Lessons from a nanobody against an HPt domain-containing protein

The target is an HPt domain-containing protein from Bacteroidota.

Target sequence: MNSGANHNHFAFSHPFNDQYINELYDNDPILIDETFGDVIREYSPMLQDVFVCYRAGDIRALRSAIHRIKPLLGYVGLTSIQSECQQFESNCERDVFPSLHDDFATLSANLTSAKALIEGEKARLEAFLNSR

Starting nanobody, numbered sequentially rather than by an antibody scheme: QVQLQESGGGLVQAGGSLRLSCAVSGITVSDYFMYWYRQAPGKQRELVAIIFDEGNTDYADSAKGRFTISRDNTKNTVYLQMDNLKPEDTAVYYCNALNENSKYWGQGTQVTVSS

Predicted complex (target, then binder):
């Protein structure tokens, strides 16, 4: 695998915030890889819970589910999606359905896409670490 | 191959009615949250209606009382019945399918309401 194959440096690809990740983990790619693994294991059940809460129409539970998944996005440097989670939580404090449906559809599409992005980026990082 | 195909749009006078259809293949509509969105020229796309995978519905304020979303699982088709149409309902209407694993968009159908 040649993506991120510079043996002295691994660069996280868009939409991951490379500078944020490296600052957060003090440029420790082994710790970052372990953290990505932890996030992957927790992500799917938390995303499922988000959709369960949305289906129920329970704004309080939905806000709480978004609050719980939000830090996972930060741990892996998906900082734009993390900010969208924060904005949605704020919207839940002021608004009710039906006005929240469009905001949720936008956020949930990004949350759904993030699952594959995190898995793909971890695979890139693993290939880099194994080639060292 | 997943396909969402909208139909039933057209030109209608204010106060009239139209029924939009979203014929779906490649997925089962009852496994998804099914949405109708619309986008008028120069405006952002906006939600119109939702039917949840379990059958519950909700509507944007602009549609409430005039529009009805429904689903026929045997035809794998979602509908939007639009009554008492107004010129501000003029837009391209889009069908959208979403669940935790995937999302799909239709190509849209034009609705034009003349005064």
């Amino acid at each position: 695998m040649n993506s991120g194959a510079n043996h002295n440096h691994f660069a996280f690809s868009h939409p991951f915030n490379d500078q944020y990740i490296n600052e957060l983990y003090d440029n420790d790619p082994i710790l970052i890889d372990e953290t990505f693994g932890d996030v992957i294991r927790e992500y799917s059940p938390m995303l499922q819970d988000v959709f369960v809460c949305y289906r129920a129409g329970d704004i309080r539970a939905l806000r709480s589910a978004i609050h719980r998944i939000k830090p996972l996005l930060g741990y892996v440097g998906l900082t734009s999606i993390q900010s969208e989670c924060q904005q949605f939580e704020s919207n839940c404090e002021r608004d009710v359905f039906p006005s929240l449906h469009d905001d949720f559809a936008t956020l949930s599409a990004n949350l759904t896409s993030a699952k594959a992005l995190i898995e793909g980026e971890k695979a890139r990082l693993e290939a880099f670490l194994n080639s060292r | 191959q997943v396909q969402l195909q909208e139909s039933g749009g057209g030109l209608v006078q204010a106060g009239g009615s139209l029924r939009l259809s979203c014929a779906v293949s490649g997925i089962t509509v009852s496994d998804y949250f099914m949405y109708w969105y619309r986008q008028a020229p120069g405006k952002q796309r906006e939600l119109v209606a939702i039917i949840f995978d379990e059958g519950n519905t909700d509507y944007a304020d602009s549609a409430k009382g005039r529009f009805t979303i429904s689903r026929d699982n045997t035809k794998n088709t979602v509908y939007l019945q639009m009554d008492n149409l107004k010129p501000e309902d003029t837009a391209v209407y889009y069908c959208n399918a979403l669940n935790e694993n995937s999302k799909y968009w239709g190509q849209g159908t034009q609705v034009t309401v003349s005064s």

Every structure and binding effect here is a computed estimate, presumably reasonable but never measured.

Step 1 is F33Y/N99F. In the binder's CDR1, Phe33 rests against target Phe51, Tyr54 and Arg55, while Asn99 in CDR3 grazes target Phe51 and Thr112. Does the pair impair predicted binding?

Result: Yes, severely, and no reliable binding pose emerges. The added hydroxyl may be hard to bury, but either substitution could be responsible. The starting design remains the running best.

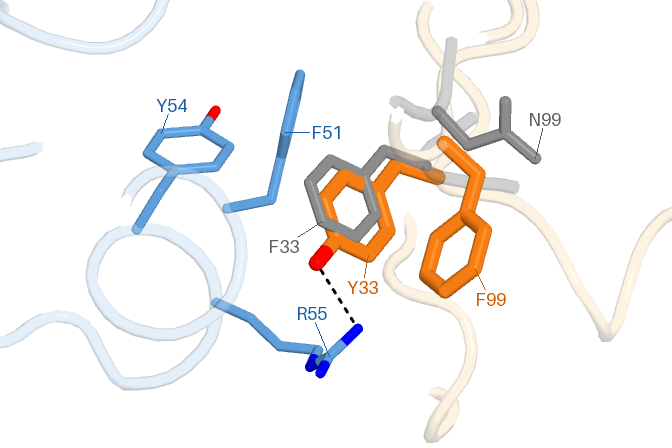
F33Y/N99F near target Phe51, Tyr54 and Arg55, with old side chains gray, new ones orange and target residues blue. Each close-up shows one of several predicted models, with close polar atoms joined by dashes; the text goes by what most predictions agree on, which may be fewer bonds.

Step 2 is Y35F. The binder's Tyr35, in CDR1, hydrogen-bonds to target Tyr54. Is removing its hydroxyl likely to be harmful?

Result: No, it is predicted to be neutral, and Tyr35 stays. Phe35 lies against target Ala105, and binder Leu98 reaches target Ala109. The hydrogen bond seems dispensable, or offset by this packing.

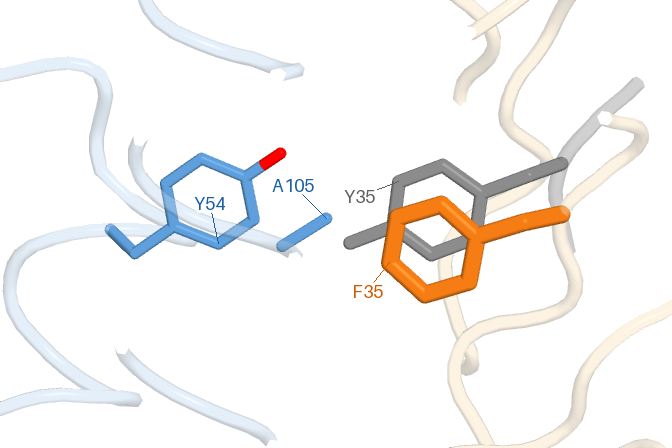
Y35F beside target Tyr54 and Ala105.

Step 3 is K103R. The binder's Lys103, in CDR3, touches target Ala109. Is this variant predicted to bind more strongly?

Result: Yes, it appears to, and it becomes the running best. Arg103 covers both target Ala105 and Ala109. Arginine keeps the charge, and its longer, flat-tipped side chain probably lies better across these small helix residues.

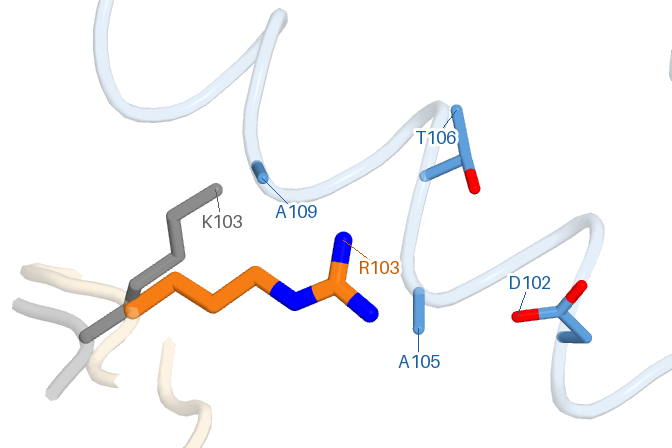
K103R beside target Asp102, Ala105, Thr106 and Ala109.

Step 4 is D58N/R103M. The binder's Asp58, in CDR2, touches and hydrogen-bonds to target His101, and Arg103 spans the two target alanines. Should we expect worse binding?

Result: Yes, the prediction is far worse, with no dependable pose. Both substitutions remove a charge, which may matter, but their effects cannot be separated.

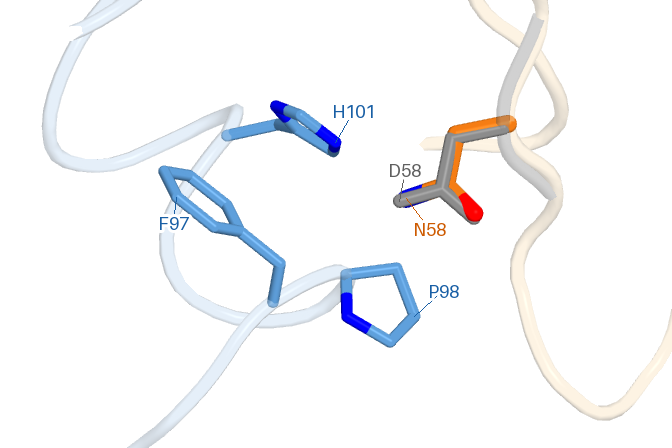
D58N, laid onto the earlier design's pose, near target Phe97, Pro98 and His101.

Step 5 is F33W/Y35W. The binder's Phe33 meets target Phe51, Tyr54 and Arg55, and its Tyr35 meets target Tyr54 and Ala105. Do two tryptophans impair modelled binding?

Result: Yes, greatly. The binder cannot be placed with confidence, perhaps because one or both larger rings crowd the interface.

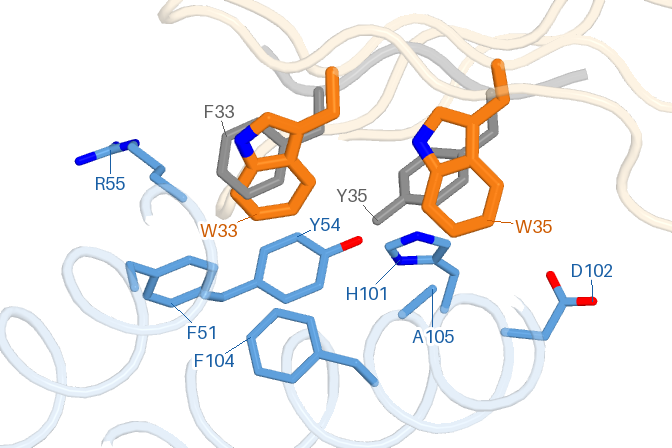
F33W/Y35W among target Phe51, Tyr54, Arg55 and Ala105.

Step 6 is F52L/N101D. The binder's Phe52, in CDR2, contacts target Tyr54, Arg55 and His101, while Asn101 in CDR3 brushes target Thr112. Is this likely to be harmful?

Result: No, it is predicted to be beneficial, and both substitutions join the running best. Leu52 keeps only target Tyr54, Asp101 still brushes target Thr112, and binder Glu54 stops packing against target Arg55. These contacts do not explain the gain.

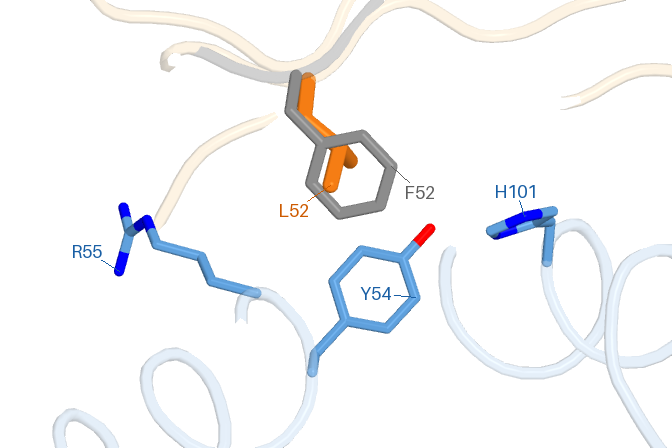
F52L beside target Tyr54, Arg55 and His101.

Step 7 is Y35R/D53E. The binder's Tyr35 touches target Tyr54 and Ala105, and Asp53 in CDR2 forms a salt bridge with target Arg55. Is stronger binding predicted?

Result: No, it appears much weaker, and no trustworthy pose remains. Arginine may bury a charge where a ring fits, or the longer glutamate may misalign the salt bridge.

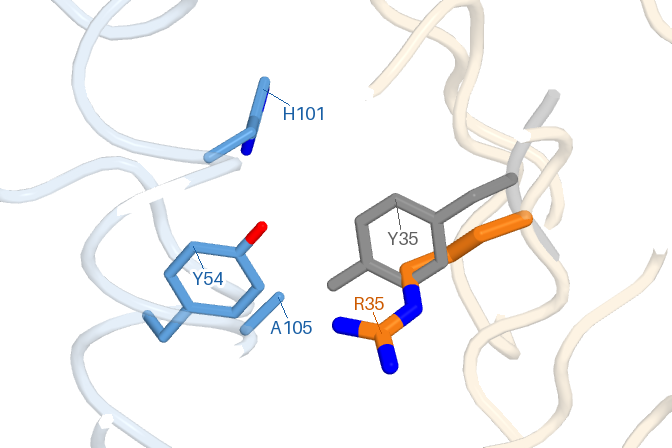
Y35R near target Tyr54, His101 and Ala105.

Step 8 is Y59I/E100W. The binder's Tyr59, in CDR2, grazes target Pro98. Its Glu100, in CDR3, touches target Phe51, pairs with target Arg55 and makes a backbone hydrogen bond to target Thr112. Is this variant expected to bind worse?

Result: Yes, worse. Trp100 reaches target Leu47, Gln48, Phe51 and Lys115 but lacks the salt bridge and hydrogen bond. Ile59 makes no lasting contact, and contacts shift elsewhere, suggesting that the bulky ring or the loss of Tyr59 nudges the binder out of position.

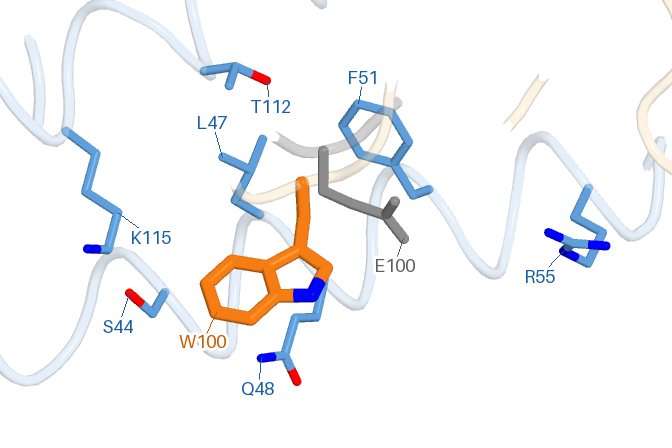
E100W near target Leu47, Gln48, Phe51 and Lys115.

Step 9 is Y35H/L52H. The binder's Tyr35 and Leu52 both contact target Tyr54, and Tyr35 also meets target Ala105. Do histidines here impair predicted binding?

Result: Yes, badly. Both histidines only skim the target, and binder Arg103 loses target Ala105. Small polar rings probably replace hydrophobic packing poorly, though neither is tested alone.

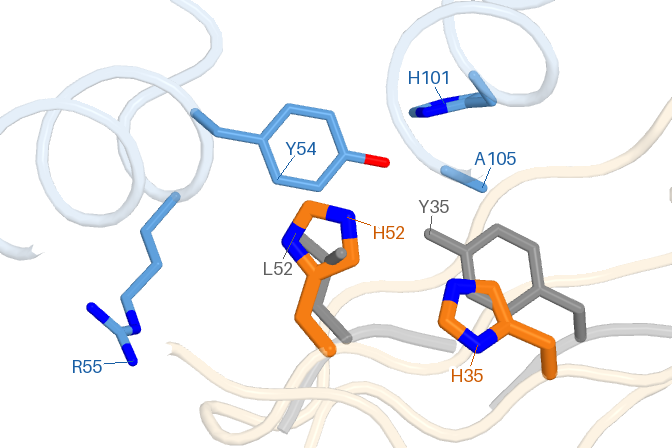
Y35H/L52H near target Tyr54, Arg55, His101 and Ala105.

Step 10 is L52I. The binder's Leu52 leans on target Tyr54. Is its isomer likely to do harm?

Result: No, the predicted effect is neutral, and Leu52 stays. Ile52 leans on target Arg55 instead, and binder Glu100 loses its salt bridge. Either aliphatic shape seems acceptable.

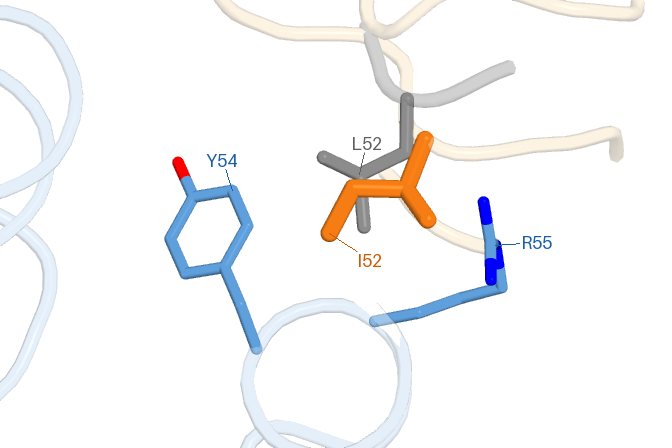
L52I beside target Tyr54 and Arg55.

Step 11 is D53Y. The binder's Asp53 sits against target Arg55, pairing with its charge. Is tyrosine predicted to bind more strongly?

Result: No, far more weakly, with no reliable pose. Because this substitution comes alone, it points directly to position 53. The lost salt bridge is the likely cause, although added bulk may contribute.

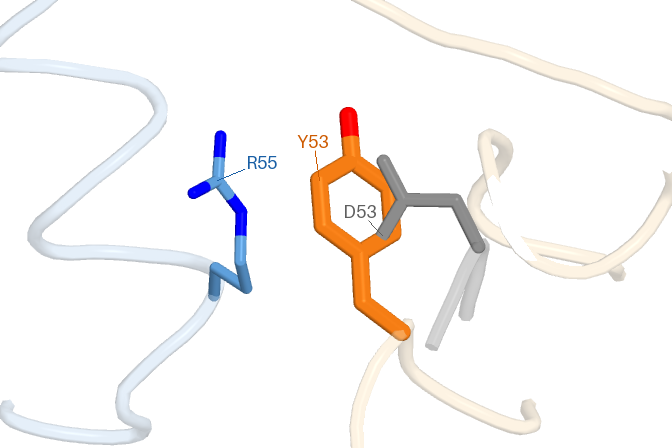
D53Y beside target Arg55.

Step 12 is D53T/R103S. The binder's Asp53 pairs with target Arg55, and its Arg103 covers target Ala105 and Ala109. Will small polar replacements bind worse in the prediction?

Result: Yes, far worse, and the pose becomes uncertain. Threonine cannot form a salt bridge and serine lacks arginine's reach, so either loss could explain it.

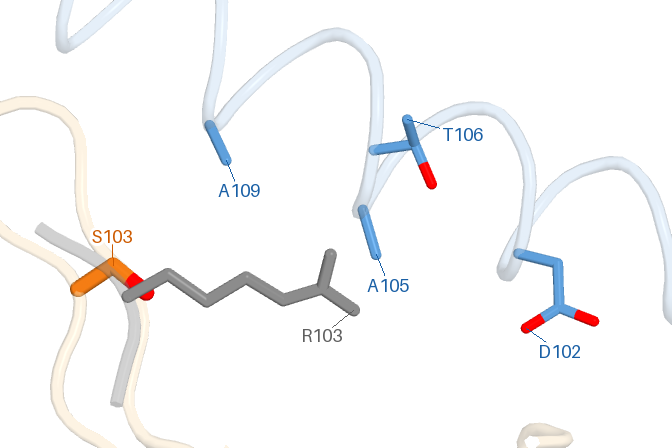
R103S near target Asp102, Ala105, Thr106 and Ala109.

Step 13 is I50H/D53S. In the binder's CDR2, Ile50 rests against target Tyr54 and His101, and Asp53 pairs with target Arg55. Do these substitutions impair computed binding?

Result: Yes, sharply, leaving no convincing pose. Losing the aspartate may suffice, so we learn little about His50.

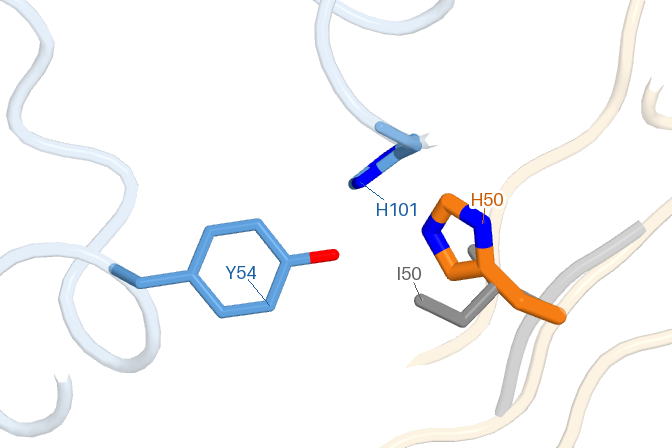
I50H, laid onto the earlier design's pose, near target Tyr54 and His101.

Step 14 is N99L/S102V. In the binder's CDR3, Asn99 grazes target Phe51 and Thr112, and Ser102 grazes that same threonine. Are hydrophobic replacements likely to be harmful?

Result: Yes, they are predicted to be. Neither holds a steady contact. Binder Glu100 loses its packing with target Phe51 and its bridge to target Arg55, while other contacts appear. The polar originals may help shape the loop.

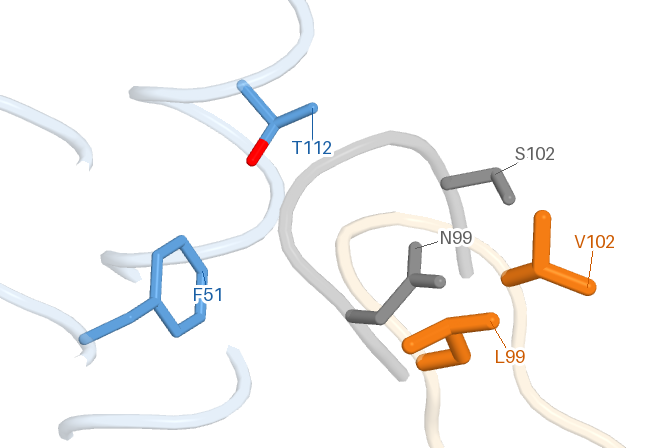
N99L/S102V near target Phe51 and Thr112.

Step 15 is D58R. The binder's Asp58 touches target Pro98 and hydrogen-bonds to target His101. Is reversing its charge predicted to strengthen binding?

Result: No, modelled binding weakens. Arg58 still touches target His101, but the hydrogen bond and proline contact vanish, and neighboring contacts rearrange. The histidine probably prefers a short hydrogen-bond acceptor.

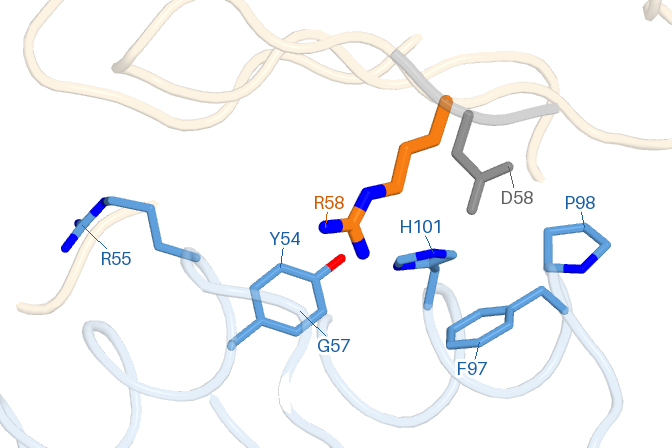
D58R near target Tyr54, Pro98 and His101.

Step 16 is N99D/R103T. The binder's Asn99 lightly touches target Phe51 and Thr112, and its Arg103 lies across target Ala105 and Ala109. Should we expect worse binding?

Result: Yes, the prediction is much worse, without a credible pose. Threonine may be too short to span the alanines, or the new charge may disturb CDR3.

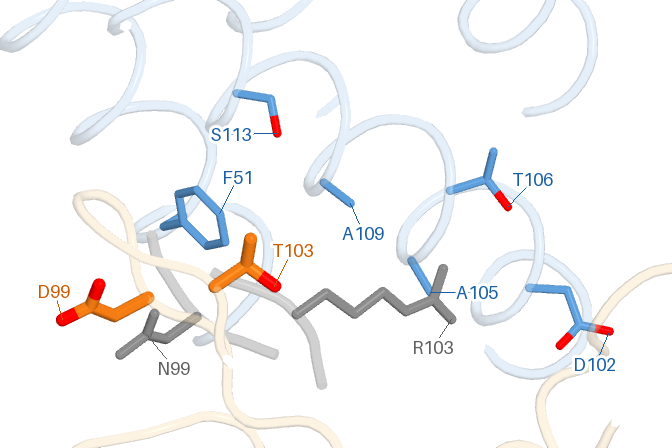
N99D/R103T near target Phe51, Ala105 and Ala109.

Step 17 is I50V/E100L. The binder's Ile50 contacts target Tyr54 and His101, and its Glu100 engages target Phe51, Arg55 and Thr112. Does this pair impair predicted binding?

Result: No, it improves it, and both substitutions are kept. Val50 retains only target His101. Leu100 nestles against target Leu47, Gln48 and Phe51 and, unlike tryptophan, preserves the backbone hydrogen bond to target Thr112. Its salt bridge is gone, but binder Glu54 now meets target Arg55. Leucine plausibly adds hydrophobic contact without crowding, though valine may share the credit.

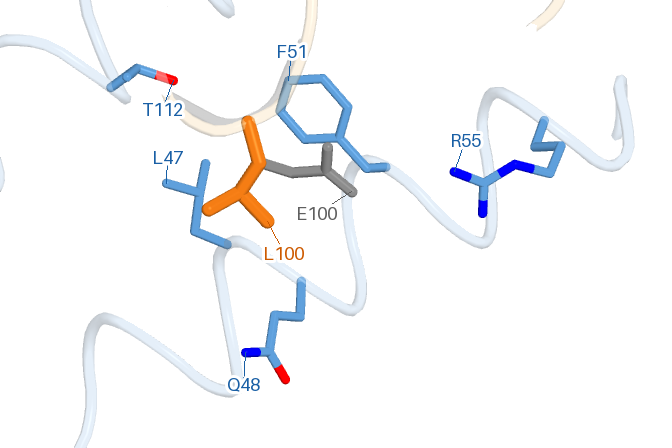
E100L among target Leu47, Gln48, Phe51, Arg55 and Thr112.

The best design overall carries I50V/F52L/E100L/N101D/K103R. It is predicted to bind far better than the start, with moderate confidence in the modelled interface.

Final sequence: QVQLQESGGGLVQAGGSLRLSCAVSGITVSDYFMYWYRQAPGKQRELVAVILDEGNTDYADSAKGRFTISRDNTKNTVYLQMDNLKPEDTAVYYCNALNLDSRYWGQGTQVTVSS

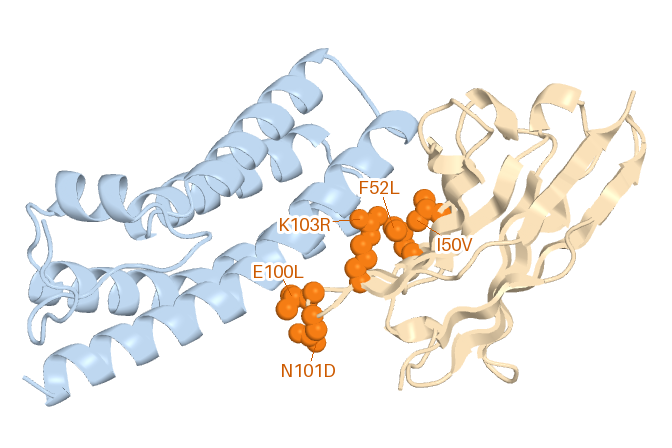
The final complex, with the target pale blue, the binder pale orange and side chains that differ from the start as orange spheres.

So what does this target want? The predictions favor two short acids in the binder's CDR2: Asp53 against target Arg55, and Asp58 against target His101. They also favor arginine over lysine at binder position 103, across target Ala105 and Ala109. Single substitutions support all three preferences.

Around target Phe51 and Tyr54, the predictions favor moderately sized, largely hydrophobic binder residues: Phe33, tyrosine or phenylalanine at 35, leucine or isoleucine at 52, and Leu100, which arrives with Val50. Much of this evidence comes from paired substitutions and is less certain. The binder's framework Tyr37 and Arg45 also engage target Asp102, but neither is varied.

The predictions disfavor replacing Asp53 or reversing the charge of Asp58. More tentatively, they warn against larger rings in CDR1, arginine or histidine at 35, shorter side chains at 103, and changes to Asn99, which may matter despite its faint contact with the target.